# Fitting a nanobody to a response regulator

How does a binder grip a surface where hydrocarbon and charge lie side by side? The site on this target, a response regulator transcription factor from the Terrabacteria group, mixes helical alanines and isoleucines with acidic, basic and polar residues. Covering the nonpolar atoms releases water, but any polar group buried along with them needs a new partner.

The target sequence, possibly a single domain of the protein: MMPQVFPELTDREREILNLIAQGYNNSDIAHRLVLSLKTVANHVSNIFSKLQVADRAQAIIRAREAGLGKE

The starting nanobody (VHH): QVQLVESGGGLVQAGGSLRLSCAVSGRDFRIFLMGWFRQAPGKEREFVAGIFWADGTTYVADSAKGRFTISRDNAKNSVYLQMDSLKPEDTALYYCAAVVRPRSAASRYGDLDLYWGQGTQVTVSS

Here is the predicted structure of the unmutated complex.
């Protein structure tokens, strides 16, 4: 049984990171998950903090390296 | 098949400069994002700088701000890292990373693939 990547993330945070890794911006994430833009932004901020990354470019690369971003 | 070729590493005195280059070989892809990472012996790999291809937005790690500049050449599918005011603690193996999408991709989302270069050594002597 393989360990879950980024175990510090909640299920919702993992879902959002998976979309970030596919190139979605916050507006498109909000639309897809039926969330407000503010809620998505708060989740993204928490994701970046937990991954210890300062920006979206780092987050995308880390997520893709870990295999996230597949539908 | 996509491959990344880094160049420009070498030995330099503290206070000196180097320019790293990374070219993405192959066809039938669009670059989404490129970046530079580095890893010193016994340390974890760390982010140095990144650039989004469409709008040119850049990010530079705090340890490199004001000293390193990332840039791109769309025509050559290349990214560059200009490293100035080098310090011994900048000594590391520098890796290029590219996030690309196949040109045949039907959506502007998904199908992103990550590729890494083999690394180019930068050694800064005091």
């Amino acid at each position: 049984m393989m360990p879950q990547v980024f175990p510090e993330l909640t299920d919702r945070e993992r879902e959002i990171l998976n979309l970030i890794a596919q190139g979605y911006n916050n507006s498109d994430i909000a639309h897809r998950l039926v969330l407000s833009l503010k809620t998505v932004a708060n989740h993204v901020s928490n994701i970046f903090s937990k991954l210890q990354v300062a920006d979206r470019a780092q987050a995308i690369i880390r997520a893709r390296e870990a295999g996230l971003g597949k539908e | 098949q996509v491959q990344l070729v880094e160049s420009g590493g070498g030995l330099v005195q503290a206070g000196g400069s180097l320019r790293l280059s990374c070219a993405v070989s192959g066809r039938d892809f669009r670059i989404f994002l490129m970046g530079w990472f580095r890893q010193a012996p016994g340390k974890e790999r760390e982010f140095v700088a990144g650039i989004f291809w469409a709008d040119g937005t850049t990010y530079v790690a705090d340890s490199a701000k004001g000293r390193f500049t990332i840039s791109r050449d769309n025509a050559k599918n290349s990214v560059y890292l200009q490293m100035d005011s080098l310090k011994p603690e900048d000594t590391a193996l520098y890796y290029c990373a590219a996030v690309v999408r196949p040109r045949s991709a039907a959506s502007r989302y998904g199908d992103l693939d990550l590729y890494w270069g083999q690394g180019t050594q930068v050694t800064v002597s005091s």

Every structure and outcome here is computed, and none comes from an experiment. Residues are numbered sequentially along each chain, not by an antibody scheme. All mutations are in the nanobody, mostly in its binding loops, the CDRs. Each step is compared with the baseline, the best design so far, which changes only when a variant beats it.

## Step 1: G110F

What happens when this CDR3 glycine becomes phenylalanine?

Prediction: The mutation is deleterious. G110 makes a backbone-to-backbone hydrogen bond with target Q22, whereas the variant has no reliable placement on the target. Glycine needs little room and allows unusual backbone angles, either of which may help the loop approach so closely.

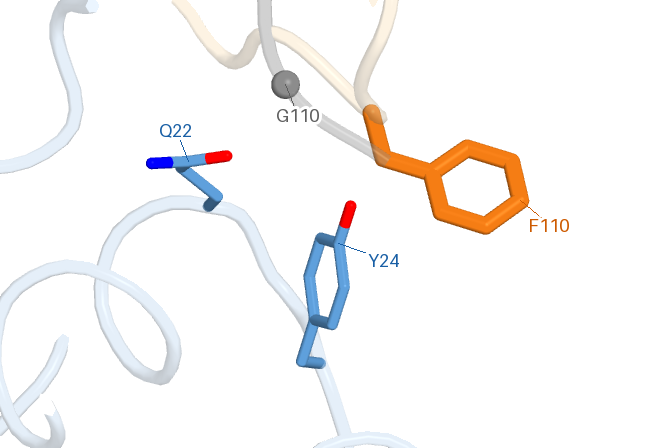
G110F near target Q22 and Y24, with the old side chain in gray, the new one in orange and target residues in blue. Here and below, any dashes link polar atoms that lie close in one sampled model; a bond that most other predictions lack is treated as absent in the text.

## Step 2: S107G/Y109R

How does CDR3 respond to glycine at 107 and arginine at 109?

Prediction: The pair comes out behind. S107 has no lasting contact, but Y109 lies against target G23, Y24 and D28 and hydrogen-bonds to D28. Arginine could in principle pair with that aspartate, yet no convincing complex emerges. The lost ring or a looser loop could be responsible.

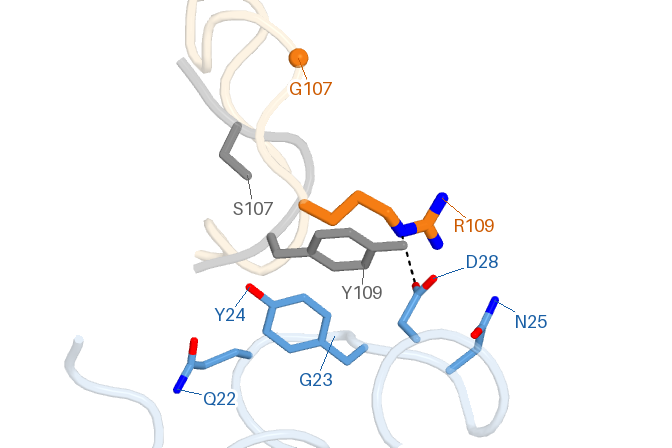
Y109R and S107G, with target Q22, G23, Y24, N25 and D28.

## Step 3: L33Y/Y59W

What do larger aromatic side chains do in CDR1 and CDR2?

Prediction: They are strongly unfavorable. L33 sits on the target's nonpolar A57, I60 and I61, while Y59 meets D55 and A57. The variant's position becomes uncertain. Crowding around A57 is plausible, though neither mutation can be blamed individually.

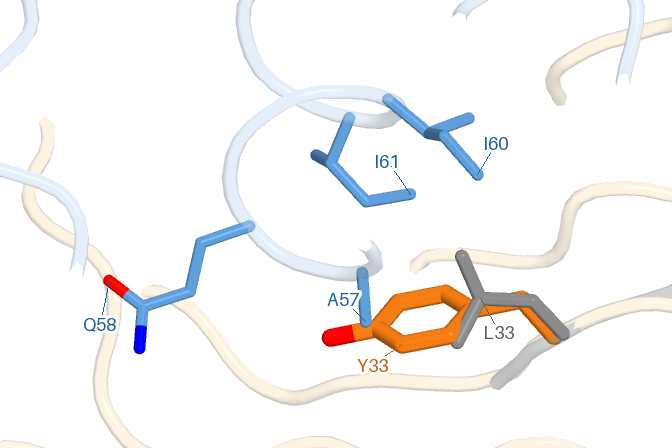
L33Y beside target A57, Q58, I60 and I61.

## Step 4: A54D/R108S

What follows from adding an acid to CDR2 and removing a base from CDR3?

Prediction: The combination is about neutral, so the baseline stays. Position 54 makes no persistent contact in either form. S108 gives up the arginine's salt bridge to target D28, and binder Y59 loses touch with target A57. The bridge therefore looks dispensable here, perhaps because water competes well for such charges.

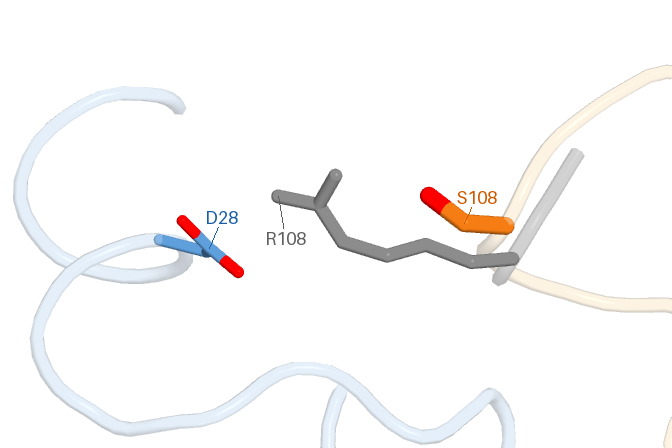
R108S and target D28.

## Step 5: F32D/F52Y

How does the design fare with aspartate in CDR1 and tyrosine in CDR2?

Prediction: Affinity is expected to fall sharply. F32 covers target G23 and I60, and F52 rests against R56, A57 and I60. No dependable arrangement replaces these contacts. Both mutations bring polar groups toward I60, whose side chain cannot repay them for shedding water, and either might do the damage.

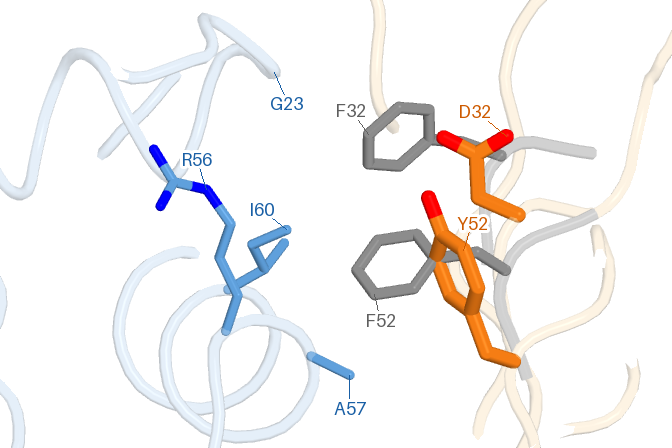
F52Y and F32D, with target G23, R56, A57 and I60.

## Step 6: D111T

What if this CDR3 aspartate becomes threonine?

Prediction: The mutation is beneficial and enters the baseline. D111 has no stable partner on the target, while T111 hydrogen-bonds to the backbone of E71, the last residue of the target chain. Threonine offers a hydroxyl that can donate a hydrogen bond, and removing a negative charge may also ease the approach to this acidic residue.

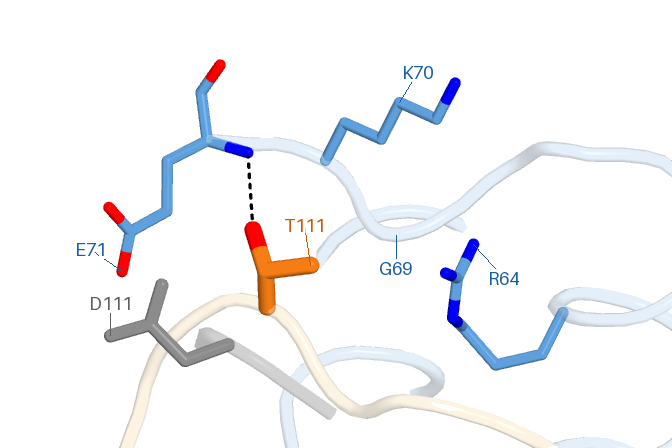
D111T with target R64, G69, K70 and E71.

## Step 7: Y109V

What is the effect of valine in place of the CDR3 tyrosine?

Prediction: This variant comes out far behind. Tyrosine's contacts with target G23, Y24 and D28, including the hydrogen bond, give way to a light brush against Y24 and E71. Binder G110 also loses its bond to target Q22, and binder L114 leaves target I61. In this baseline, the smaller side chain seems to unsettle the surrounding loop.

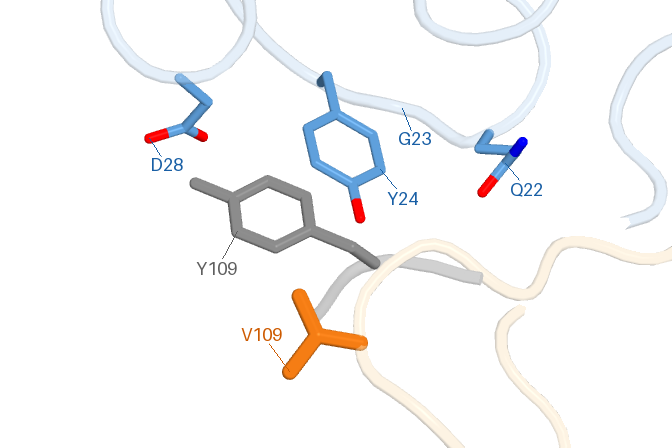
Y109V near target Q22, G23, Y24 and D28.

## Step 8: F32N/L114M

What do asparagine in CDR1 and methionine in CDR3 do together?

Prediction: They are computed to be highly unfavorable. Before the change, F32 touches target G23 and I60, and L114 spans I61, R64 and E65. Afterward, the binding mode is unresolved. Asparagine sacrifices a broad nonpolar face and methionine trades a branched shape for flexibility, so either could loosen the fit.

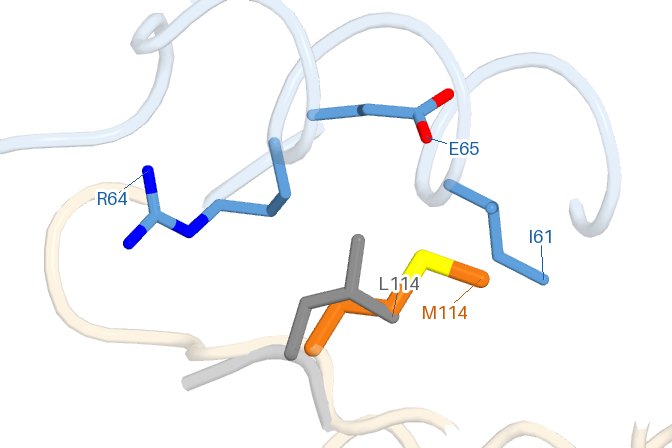
L114M laid onto the earlier design's pose, with target I61, R64 and E65.

## Step 9: F52W

How does tryptophan compare with phenylalanine in CDR2?

Prediction: It is strongly deleterious. F52 fits against target R56, A57 and I60, but with W52 the nanobody finds no trustworthy seat. The double ring may be too large for the space. A size limit would also fit step 5, although the tyrosine there is not tested alone.

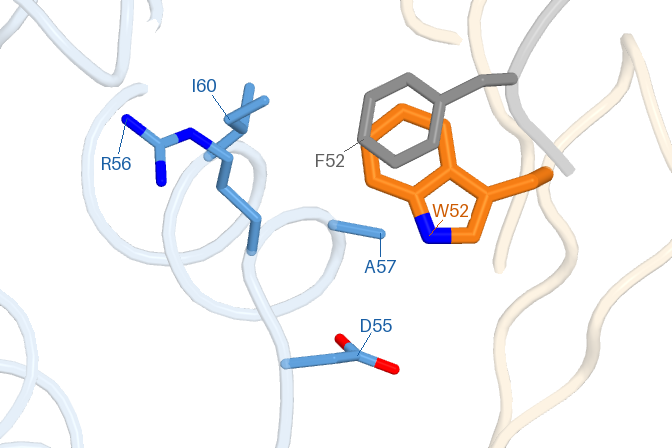
F52W beside target D55, R56, A57 and I60.

## Step 10: V99P/R101N

What happens with proline and asparagine early in CDR3?

Prediction: A large reduction in affinity is expected. V99 only grazes target I60 and I61, and R101 hydrogen-bonds to the backbone of Q22. The variant cannot be placed with assurance. Proline constrains the backbone and removes an amide hydrogen, while asparagine lacks arginine's reach; their effects cannot be separated.

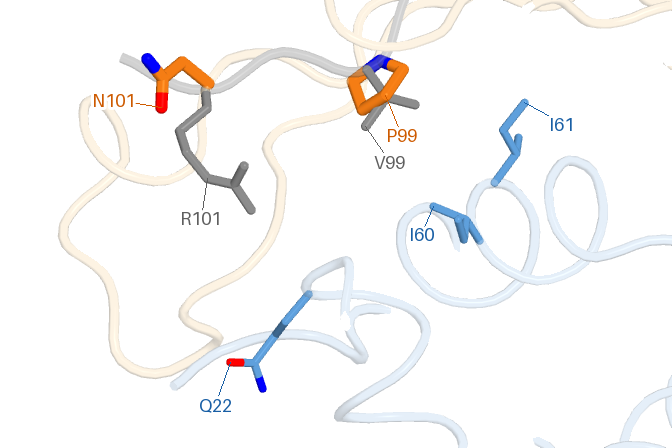
R101N and V99P laid onto the earlier design's pose, with target Q22, I60 and I61.

## Step 11: L33F

What does exchanging one nonpolar residue for another do in CDR1?

Prediction: The exchange is very unfavorable. Leucine's contacts with target A57, I60 and I61 give way to an ill-defined complex. Phenylalanine has no hydroxyl to bury, so shape is the likelier problem. As step 3 also suggests, a rigid ring may not fit where branched leucine does.

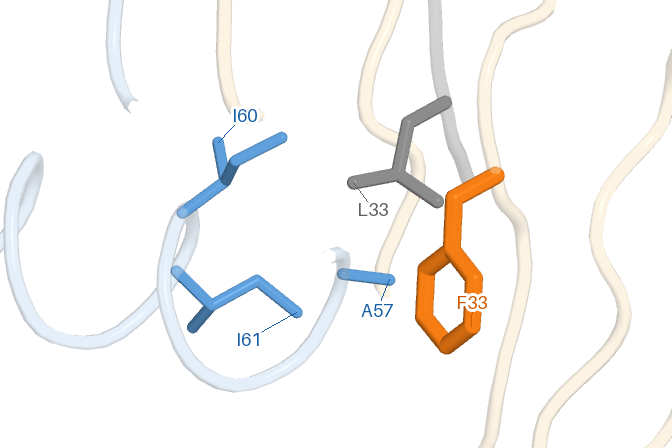
L33F against target A57, I60 and I61.

## Step 12: L114E

What if this CDR3 leucine becomes glutamate?

Prediction: The variant falls far behind. L114 lies across target I61, R64 and E65, and no credible pose is found for E114. Although R64 offers an opposite charge, glutamate would also face nonpolar I61 and acidic E65. An uncharged side chain probably suits this mixed surface better.

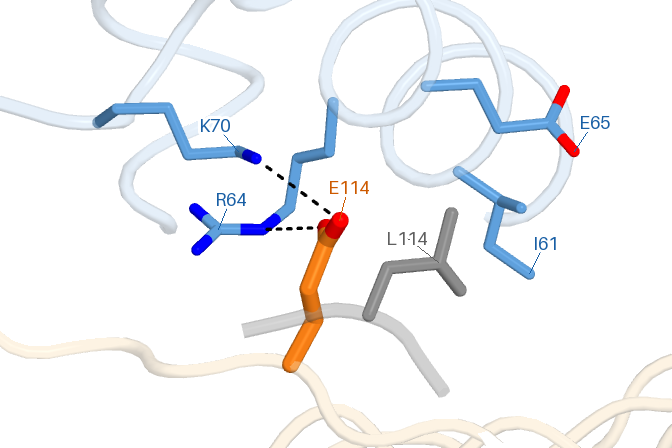
L114E with target I61, R64, E65 and K70.

## Step 13: G110L

How does leucine fare in place of the CDR3 glycine?

Prediction: It is markedly deleterious. The baseline has G110 bonded to the backbone of target Q22, while the variant's docking is uncertain. With aromatic and aliphatic replacements both losing, this position appears to need glycine's small size or conformational freedom.

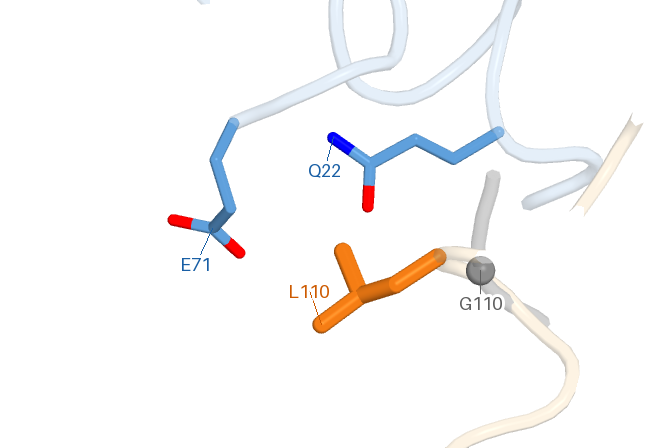
G110L near target Q22 and E71.

## Step 14: L112W

What comes of tryptophan at this CDR3 position?

Prediction: Affinity is expected to drop steeply. L112 rests on target Q22 and uses its backbone to hydrogen-bond with R64. With W112, no clear interface forms. The bulky ring could push the loop away from both partners.

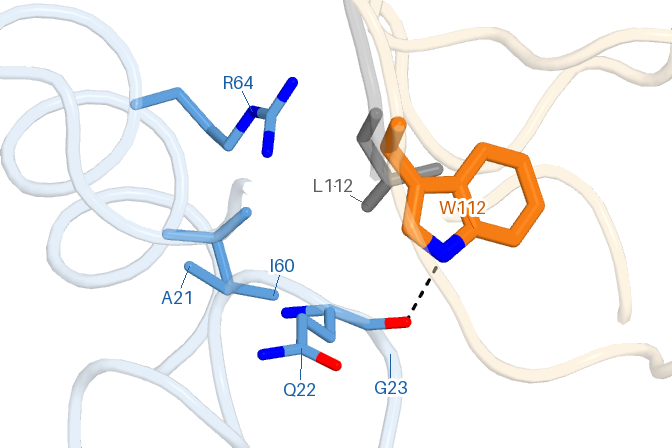
L112W among target A21, Q22, G23, I60 and R64.

## Step 15: R108I/G110D

How do isoleucine and aspartate affect the middle of CDR3?

Prediction: Together they are strongly unfavorable. I108 loses the salt bridge to target D28, and D110 exchanges the backbone bond with Q22 for a faint contact with E71. Binder Y109 no longer leans on D28, although binder L112 gains contact with target R64. Steps 1, 4 and 13 make the glycine replacement the likelier cause, without proving it.

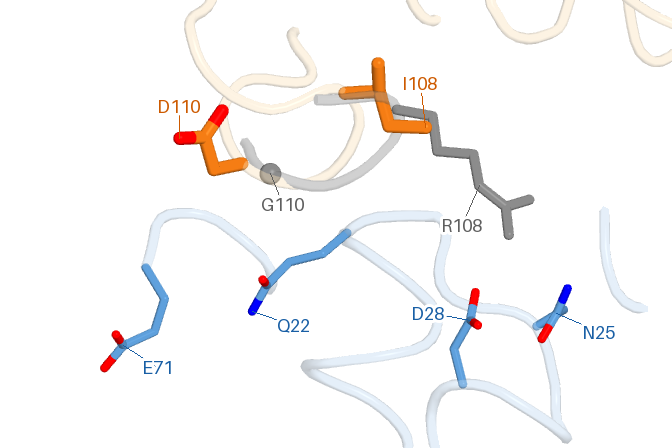
G110D and R108I, with target Q22, N25, D28 and E71.

## Step 16: L112G

What happens when this CDR3 side chain is removed altogether?

Prediction: The design comes out far behind. Glycine cannot reproduce leucine's contact with target Q22, and although its backbone could still bond to R64, the complex is left poorly defined. Taken with step 14, this suggests that a medium-sized side chain fills the space and steadies the loop.

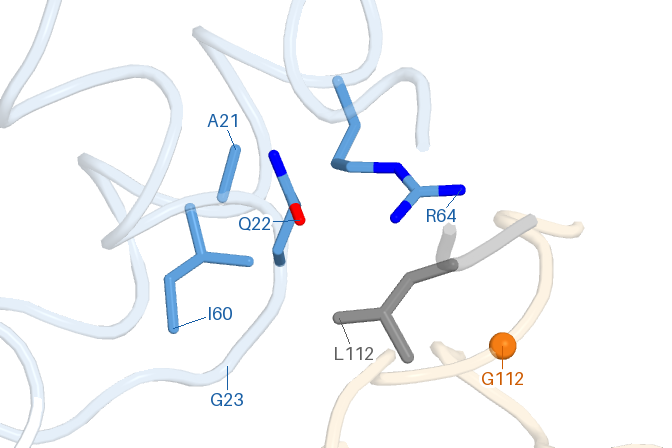
L112G among target A21, Q22, G23, I60 and R64.

## Step 17: Y59Q

What does glutamine do in place of the CDR2 tyrosine?

Prediction: It is computed to be favorable and joins D111T in the baseline. Y59 now contacts only target D55. Q59 keeps that contact and adds hydrogen bonds to the backbone of R56 and A57. Binder F47 also gains target D55 and A57, and binder V99 settles against target I61. A slender, flexible amide can apparently reach backbone groups that a ring cannot.

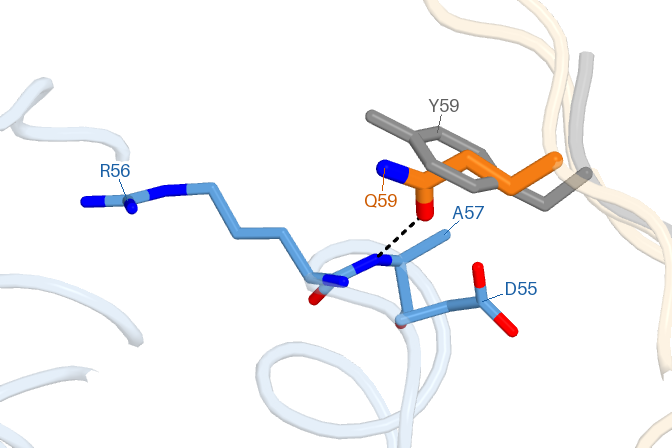
Y59Q beside target D55, R56 and A57.

## Step 18: V99T/Y109V

How do threonine at 99 and valine at 109 affect CDR3 in this baseline?

Prediction: The pair comes out ahead and is kept. T99 meets target I61 more lightly than valine does. V109 retains target Y24 but gives up D28 and its hydrogen bond, while binder L112 gains target R64. These contacts do not readily explain the improvement. Y109V loses heavily in step 7, so its effect seems to depend on context, whether V99T, Y59Q or both.

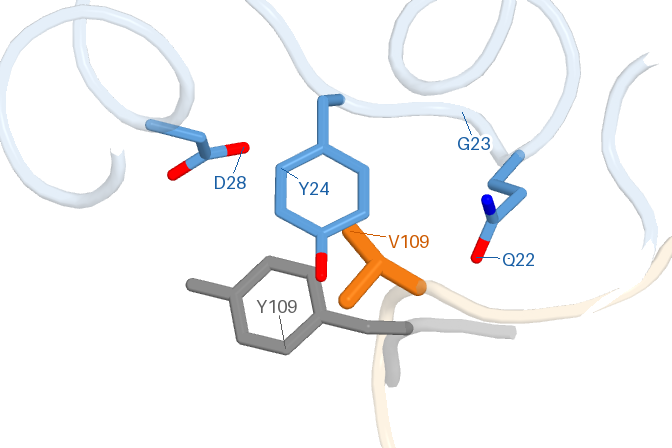
Y109V near target Q22, G23, Y24 and D28.

## The resulting design

The best design carries Y59Q/V99T/Y109V/D111T. It comes out far ahead of the start in the prediction, with a confidently modelled interface.

Its sequence: QVQLVESGGGLVQAGGSLRLSCAVSGRDFRIFLMGWFRQAPGKEREFVAGIFWADGTTQVADSAKGRFTISRDNAKNSVYLQMDSLKPEDTALYYCAATVRPRSAASRVGTLDLYWGQGTQVTVSS

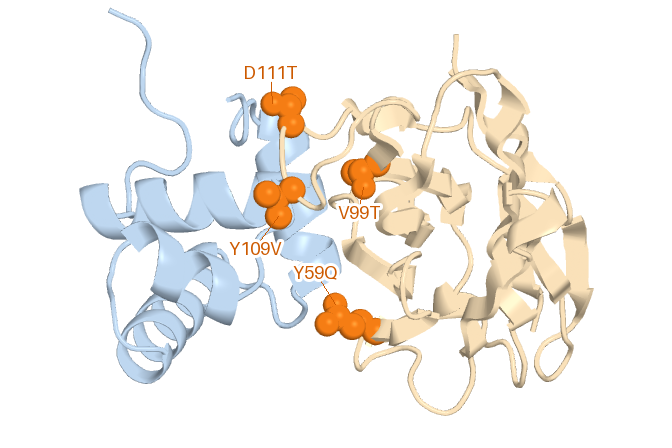
The whole final complex, with the target in pale blue, the binder in pale orange and side chains that differ from the start as orange spheres.

## What does this target want from a binder?

The predictions favor a closely fitted nonpolar cover over target A57, I60 and I61, with leucine at binder positions 33 and 114 and phenylalanine at 52. Framework F37, F47 and W116 extend the cover, and framework R45 pairs with target E65, though none of these is varied. F32, beside target G23, is worth keeping, but is only ever replaced alongside another mutation.

Around this patch, the predictions favor hydrogen bonds to the target's backbone: glutamine at 59 for target R56 and A57, glycine at 110 for Q22, and threonine at 111 for E71. Position 112 prefers leucine to both tryptophan and glycine. Bonds to target D28 appear negotiable, and valine at 109 comes out ahead only in the company of T99 and Q59.

They disfavor larger rings at 33 and 52, an acid at 114, and every tested replacement of G110. A mutation that loses in one setting may still deserve another look once the rest of the interface changes.